# Mutations in a minibinder against a DUF1398 domain-containing protein

The target is a DUF1398 domain-containing protein from Betaproteobacteria.

Target sequence: MNLTVRDVIEKCAHESHTGILTFPEVLGRLIEVGVESYFVDYRDQSTTYYLSNTDAHRVAMPMLPIEMPNAFNKDGVISAIRGAQSDRLRYPEFLELTMSAGCIGYIVWIAGRHVSYYGRRGEVHVEHFPSE

Starting binder sequence: SEERLRRAIELSYQADLLIAALKVAKKRFYKKYGKDPEKFRRKYEKYFRQLERKIEEIEELLQ

Modelled complex:
């Protein structure tokens, strides 16, 4: 039973990180299986999906972490986000650029309709979903 | 078995991501230090070994 939900999540994770699925498509599939939020952790090299029924599922997501500075460069994070949104950056490039800007990961709040990007000292940059 | 196939699929997903990340790292490395494939491989040897182990495990699971 939970194997089907787990399979959907794992395939969706792969397809989002390789660029097969757009962000709205990712959200749609995750909502269908009950995911309310997920955390991409650069240092742990994982994405953890949190379901509304209190279940959680961690997916190993190999990354090549570069040094993540203590300083949080908000403009660098925003620049990387805009590059990904405009298809100027592929996901591995996006990861590298946000790491270089001091980002250690991000949480996608599906029900909250925003993404929170975190720095090493608890700094946060919030990106809201488009209004439509 | 179904369990072995599921594990092989998981490993193939991880290998794809690692390859994509290594391609970006190579582009950055060559831009900074010049084209030196052997130096790049030595610097990222840990990740190339991880990739090799994933491929080997996939092959074992699919026998």
């Amino acid at each position: 039973m939970n194997l089907t939900v787990r399979d959907v999540i794992e395939k969706c994770a792969h397809e989002s990180h390789t660029g097969i699925l757009t962000f709205p498509e990712v959200l749609g599939r995750l909502i269908e299986v009950g995911v309310e939020s997920y955390f991409v952790d650069y240092r742990d090299q994982s994405t953890t999906y949190y379901l509304s029924n209190t279940d959680a599922h961690r997916v190993a997501m190999p990354m090549l972490p570069i040094e993540m500075p203590n300083a949080f460069n908000k403009d660098g994070v925003i620049s990387a986000i805009r590059g990904a949104q405009s298809d100027r950056l592929r996901y591995p490039e996006f990861l590298e650029l946000t790491m270089s800007a001091g980002c250690i990961g991000y949480i996608v709040w599906i029900a909250g309709r925003h993404v929170s990007y975190y720095g090493r000292r608890g700094e946060v940059h919030v990106e809201h979903f488009p209004s439509e | 078995s179904e369990e072995r196939l599921r594990r092989a699929i998981e490993l193939s997903y991880q290998a794809d991501l690692l390859i994509a990340a290594l391609k970006v790292a190579k582009k950055r490395f060559y831009k900074k230090y010049g084209k030196d494939p052997e130096k790049f491989r030595r610097k990222y040897e840990k990740y190339f070994r991880q990739l090799e182990r994933k491929i080997e495990e996939i092959e074992e699971l699919l026998q």

All structures and binding effects described here are computed, not measured.

## Y13F

Y13F worsens the predicted affinity for the target. In the starting design, Y13 on the binder's first helix lies against target E10, K11 and H14, whereas the mutant cannot be placed reliably. Only a hydroxyl is removed, which suggests that this polar patch prefers a ring bearing a polar group. The starting design remains the incumbent.

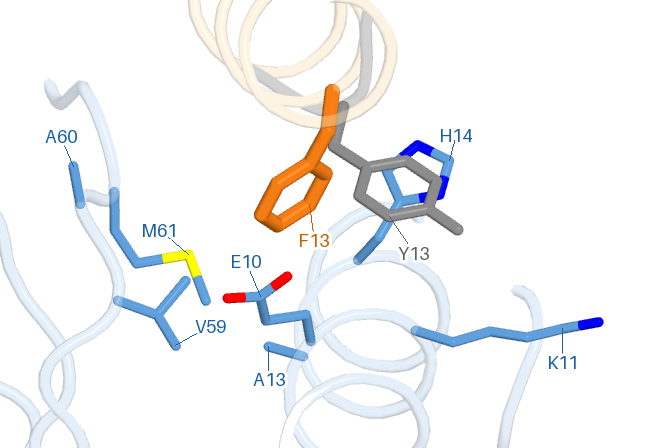
Y13F near target E10, K11 and H14, with the old side chain gray, the new one orange and target residues blue. Each close-up shows one of several predicted models, with close polar atoms joined by dashes; the text counts only contacts that most of the models share.

## L18F + Y47V

In the L18F + Y47V variant, modelled binding is about as strong as in the incumbent. Binder F18 meets target P62 as leucine does, while V47, on the second helix, keeps the contact with target L64 and adds P65. This nonpolar loop seems to accept either pair, and neither mutation is kept.

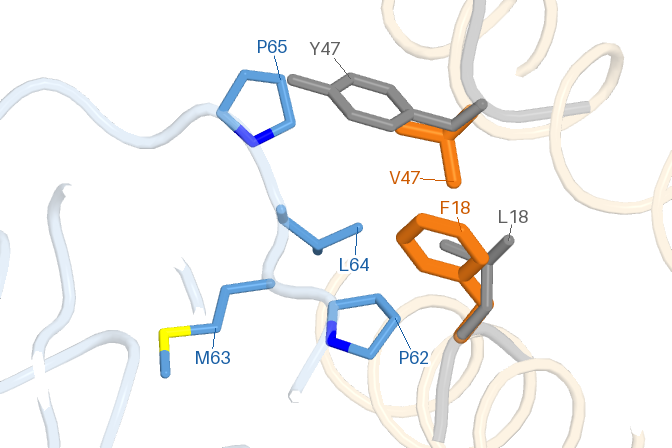
L18F + Y47V beside target P62, M63, L64 and P65.

## Y13W + R28K

Following Y13W + R28K, the design is predicted to bind about as strongly as before. Binder W13 trades target E10 and K11 for A13, V59 and M61 and hydrogen-bonds to H14, consistent with a preference for a polar aromatic group. Binder K28 preserves the salt bridge to target E96 and adds a hydrogen bond to S100. The new contacts bring no net benefit, so the incumbent stands.

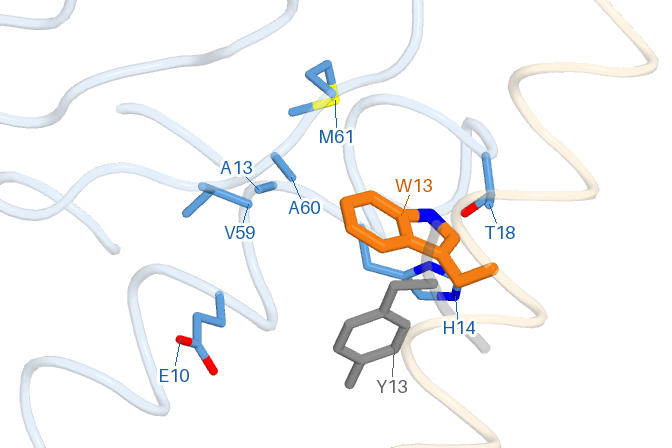
Y13W among target A13, H14, V59 and M61.

## A21H

The computed affinity conferred by A21H exceeds that of the incumbent. Alanine at this first-helix position reaches only target L64, while histidine also touches M63 and P92. The ring probably fills space left empty between the target's loop and a neighbouring helix. A21H is carried forward.

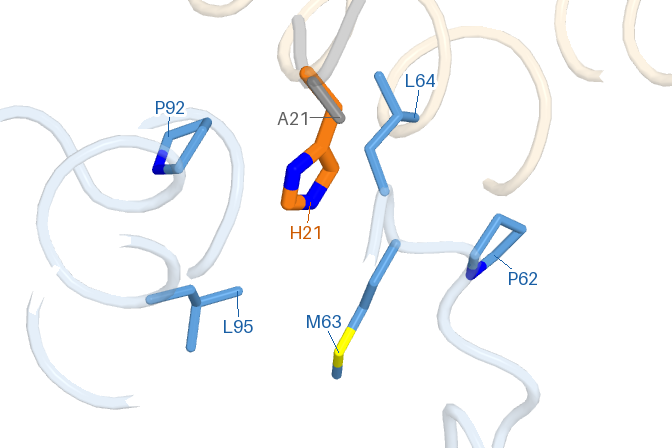
A21H with target M63, L64 and P92.

## A20W + L22V

Compared with the incumbent, the binder carrying A20W + L22V shows a large loss of predicted affinity. Beforehand, binder A20 grazes target P92 and binder L22 rests on target L64; afterwards, no dependable binding arrangement emerges. Tryptophan may crowd the interface, or valine may weaken the helix and its packing, but the effects cannot be separated. Both mutations are discarded.

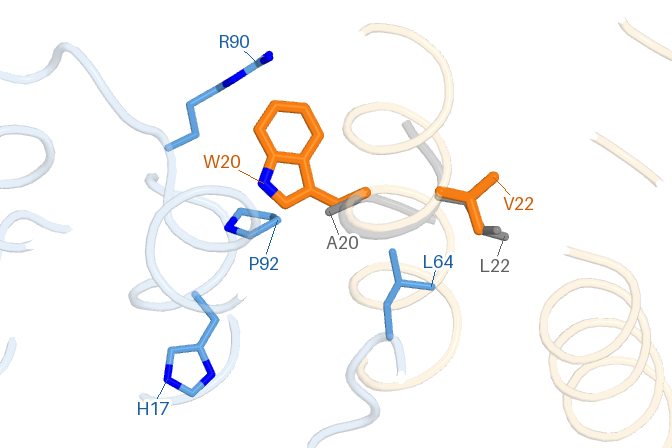
A20W + L22V near target H17, L64, R90 and P92.

## D16Y + V24H

D16Y + V24H sharply worsens the expected affinity. In the incumbent, D16 contacts target H14, and V24 contacts target P92 and E93. The mutant's placement is uncertain, so its contacts offer no explanation, although either new ring could be too bulky. The pair is dropped.

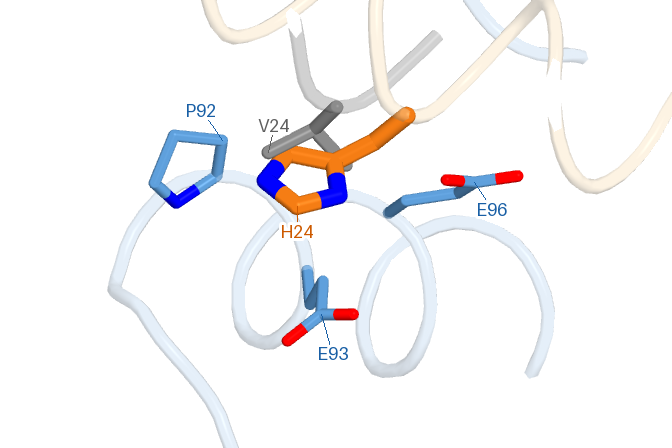
V24H beside target P92, E93 and E96.

## E10Q + K23E

In the E10Q + K23E variant, predicted binding is stronger than in the incumbent. Binder E10 sits close to the target's own E10, pairing two negative charges, whereas neutral Q10 hydrogen-bonds to it. Binder K23 has no lasting partner, and E23 only brushes target R90. Binder H21 also gains a hydrogen bond to the backbone of target P62. Relief of repulsion is a plausible cause, though Q10 is not tested alone. Both mutations join A21H in the incumbent.

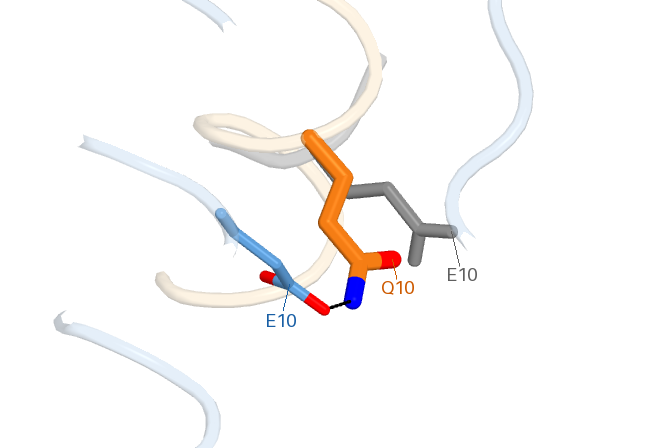
Binder E10Q opposite target E10.

## Q14F

Following Q14F, the design is expected to bind about as strongly as before. Binder Q14 touches target P62, and phenylalanine extends across A60 and M61 too. Elsewhere, binder E23 forms a salt bridge with target R90. The contacts do not explain why these additions yield nothing, and Q14 stays.

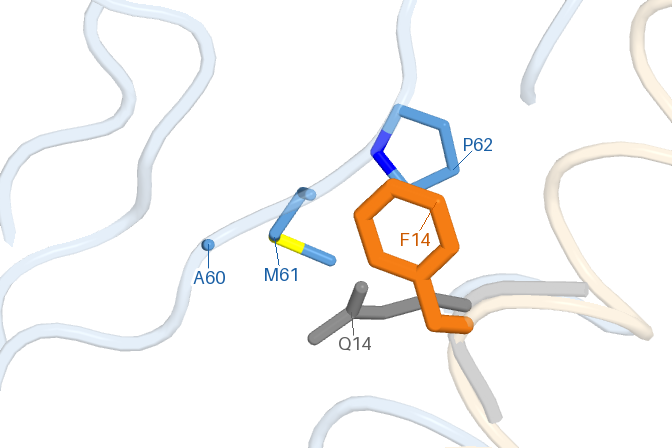
Q14F alongside target A60, M61 and P62.

## L17I + E23K

The modelled affinity conferred by L17I + E23K roughly equals that of the incumbent. Binder I17 keeps target P62 but exchanges M61 for H14 and H17, while the restored K23 loses the faint contact with target R90. The branched isoleucine seems mainly to shift the packing from loop to helix. Neither mutation is adopted.

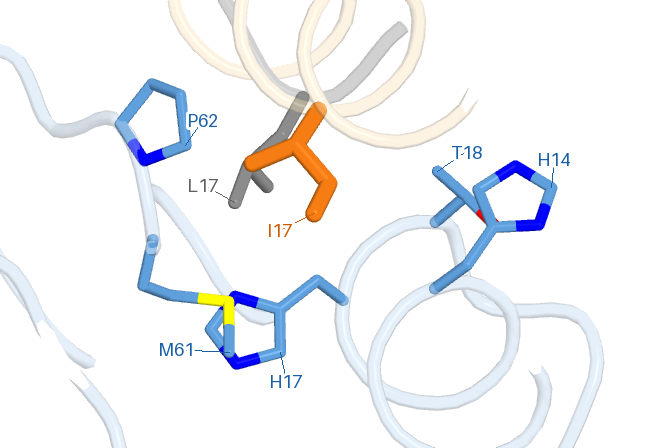
L17I among target H14, H17, M61 and P62.

## Q14E + H21Y

Relative to the incumbent, the binder carrying Q14E + H21Y shows a steep loss of computed affinity. Binder Q14 and H21 both engage target P62, with H21 also contacting target M63, L64 and P92, but the mutant has no trustworthy position on the target. Tyrosine may be too large, or glutamate's charge may be unwelcome beside the nonpolar loop. The incumbent is unchanged.

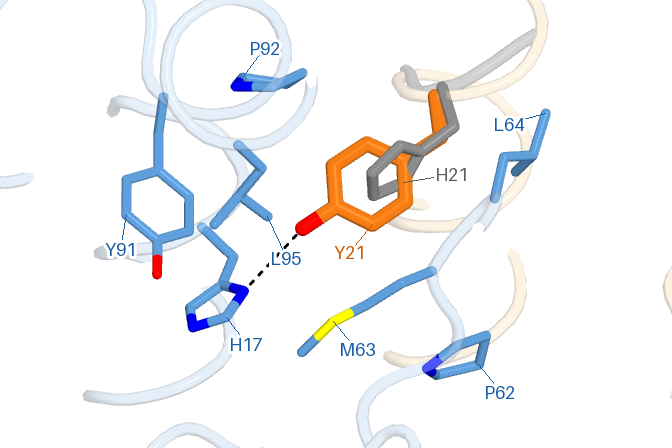
H21Y near target P62, M63, L64 and P92.

## A20D + V24A

A20D + V24A approximately maintains the predicted affinity. Binder D20 gains a salt bridge to target R90, while shortening binder V24 leaves only glancing contacts with target P92, E93 and E96. A gain in charge pairing may offset lost packing, or both may matter little. The pair is not retained.

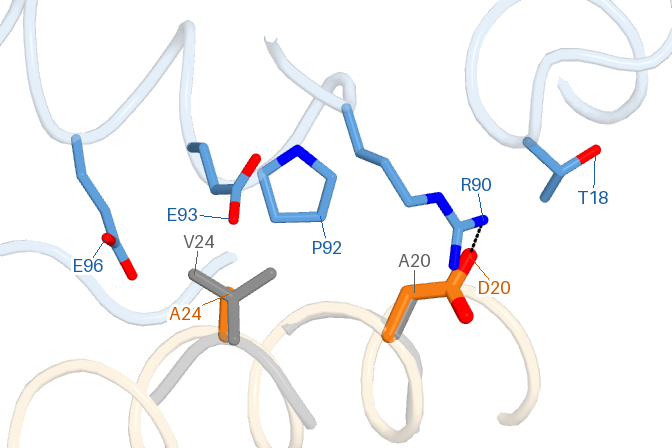
A20D + V24A with target R90, P92, E93 and E96.

## D16R

In the D16R variant, modelled binding is weaker than in the incumbent. Arginine still lies against target H14, but binder R6 loses target L3 and binder Y13 loses target E10. The longer, oppositely charged side chain may disturb how the first helix sits. D16 is kept.

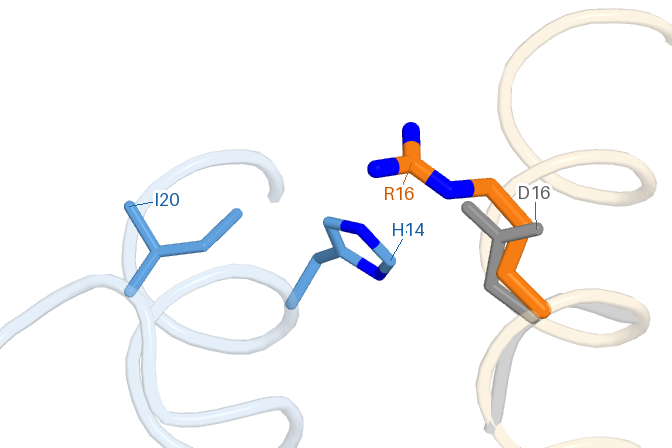
D16R beside target H14 and I20.

## H21M

Following H21M, the design is predicted to bind more weakly. Methionine keeps target L64 and P92 and reaches L95, but gives up M63 and the hydrogen bond to the P62 backbone. Nonpolar packing apparently cannot replace histidine's combination of shape and hydrogen bonding, so H21 stays.

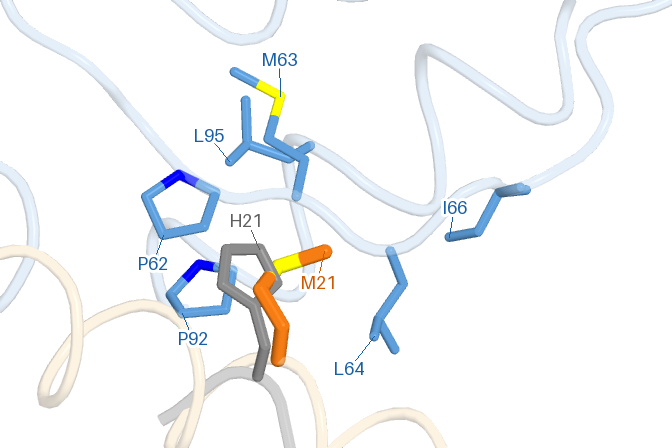
H21M among target P62, L64, P92 and L95.

## E23Q

The expected affinity conferred by E23Q about equals that of the incumbent. Both side chains merely skim target R90, so the negative charge appears dispensable. This hints that Q10 matters more in the earlier E10Q + K23E pair. The binder keeps E23.

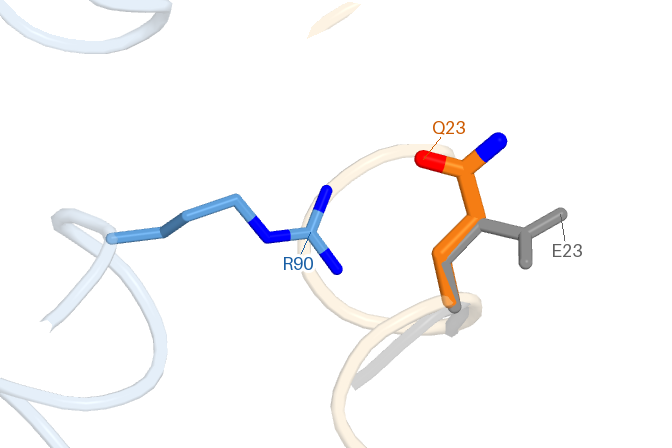
E23Q near target R90.

## H21W

Compared with the incumbent, the binder carrying H21W shows a large loss of predicted affinity. Tryptophan retains the hydrogen bond to target P62 and the contacts with M63, L64 and P92, and adds L95 and E96, although binder L22 loses target L64. These contacts alone do not explain so large a drop; the bigger ring may strain the fit. H21 is retained.

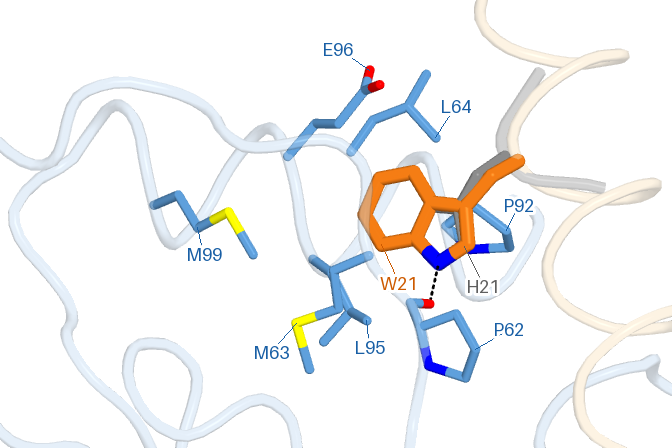
H21W with target P62, L64, P92, L95 and E96.

## L17M

L17M improves the predicted affinity. Leucine contacts target M61 and P62, and methionine keeps both while reaching A13, H14 and H17. Binder H21 also gains packing and a hydrogen bond with target H17. The flexible, unbranched chain appears to span the target's helix and loop more fully than leucine or isoleucine. L17M is carried forward.

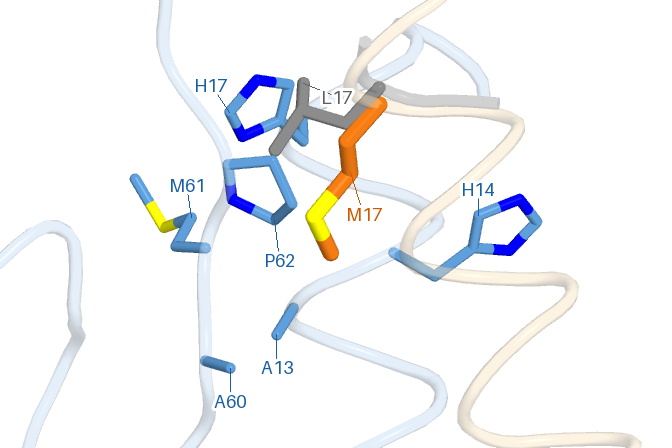
L17M among target A13, H14, H17, M61 and P62.

## A21H + E10Q + K23E + L17M

The best design combines these four mutations. Its modelled interface is confident, and its predicted binding is far stronger than that of the starting design.

Final binder sequence: SEERLRRAIQLSYQADMLIAHLEVAKKRFYKKYGKDPEKFRRKYEKYFRQLERKIEEIEELLQ

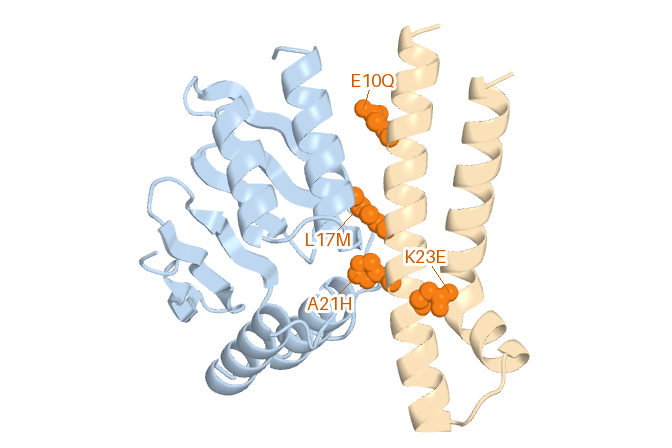
The final complex, with the target pale blue, the binder pale orange and the mutated side chains as orange spheres.

The predictions favor an interface carried by the binder's first helix, centred on a flexible methionine at 17 and a compact histidine at 21 that hydrogen-bonds to target H17 and the P62 backbone. They also favor a neutral amide at binder position 10, a polar aromatic residue at 13 and aspartate over arginine at 16. Around this centre, binder L22, Y44 and Y47 cover target L64, while binder R6, K27 and R28 pair with target D7, E93 and E96, respectively. Binder positions 14, 18, 23 and 47 tolerate some variation.

The predictions disfavor phenylalanine at binder position 13, methionine or tryptophan at 21, and probably a negative charge facing target E10. Introducing rings at 16, 20 or 24, or tyrosine at 21, also warrants caution, although each is tested only within a pair. Fit and hydrogen bonding appear to matter more here than additional contact alone.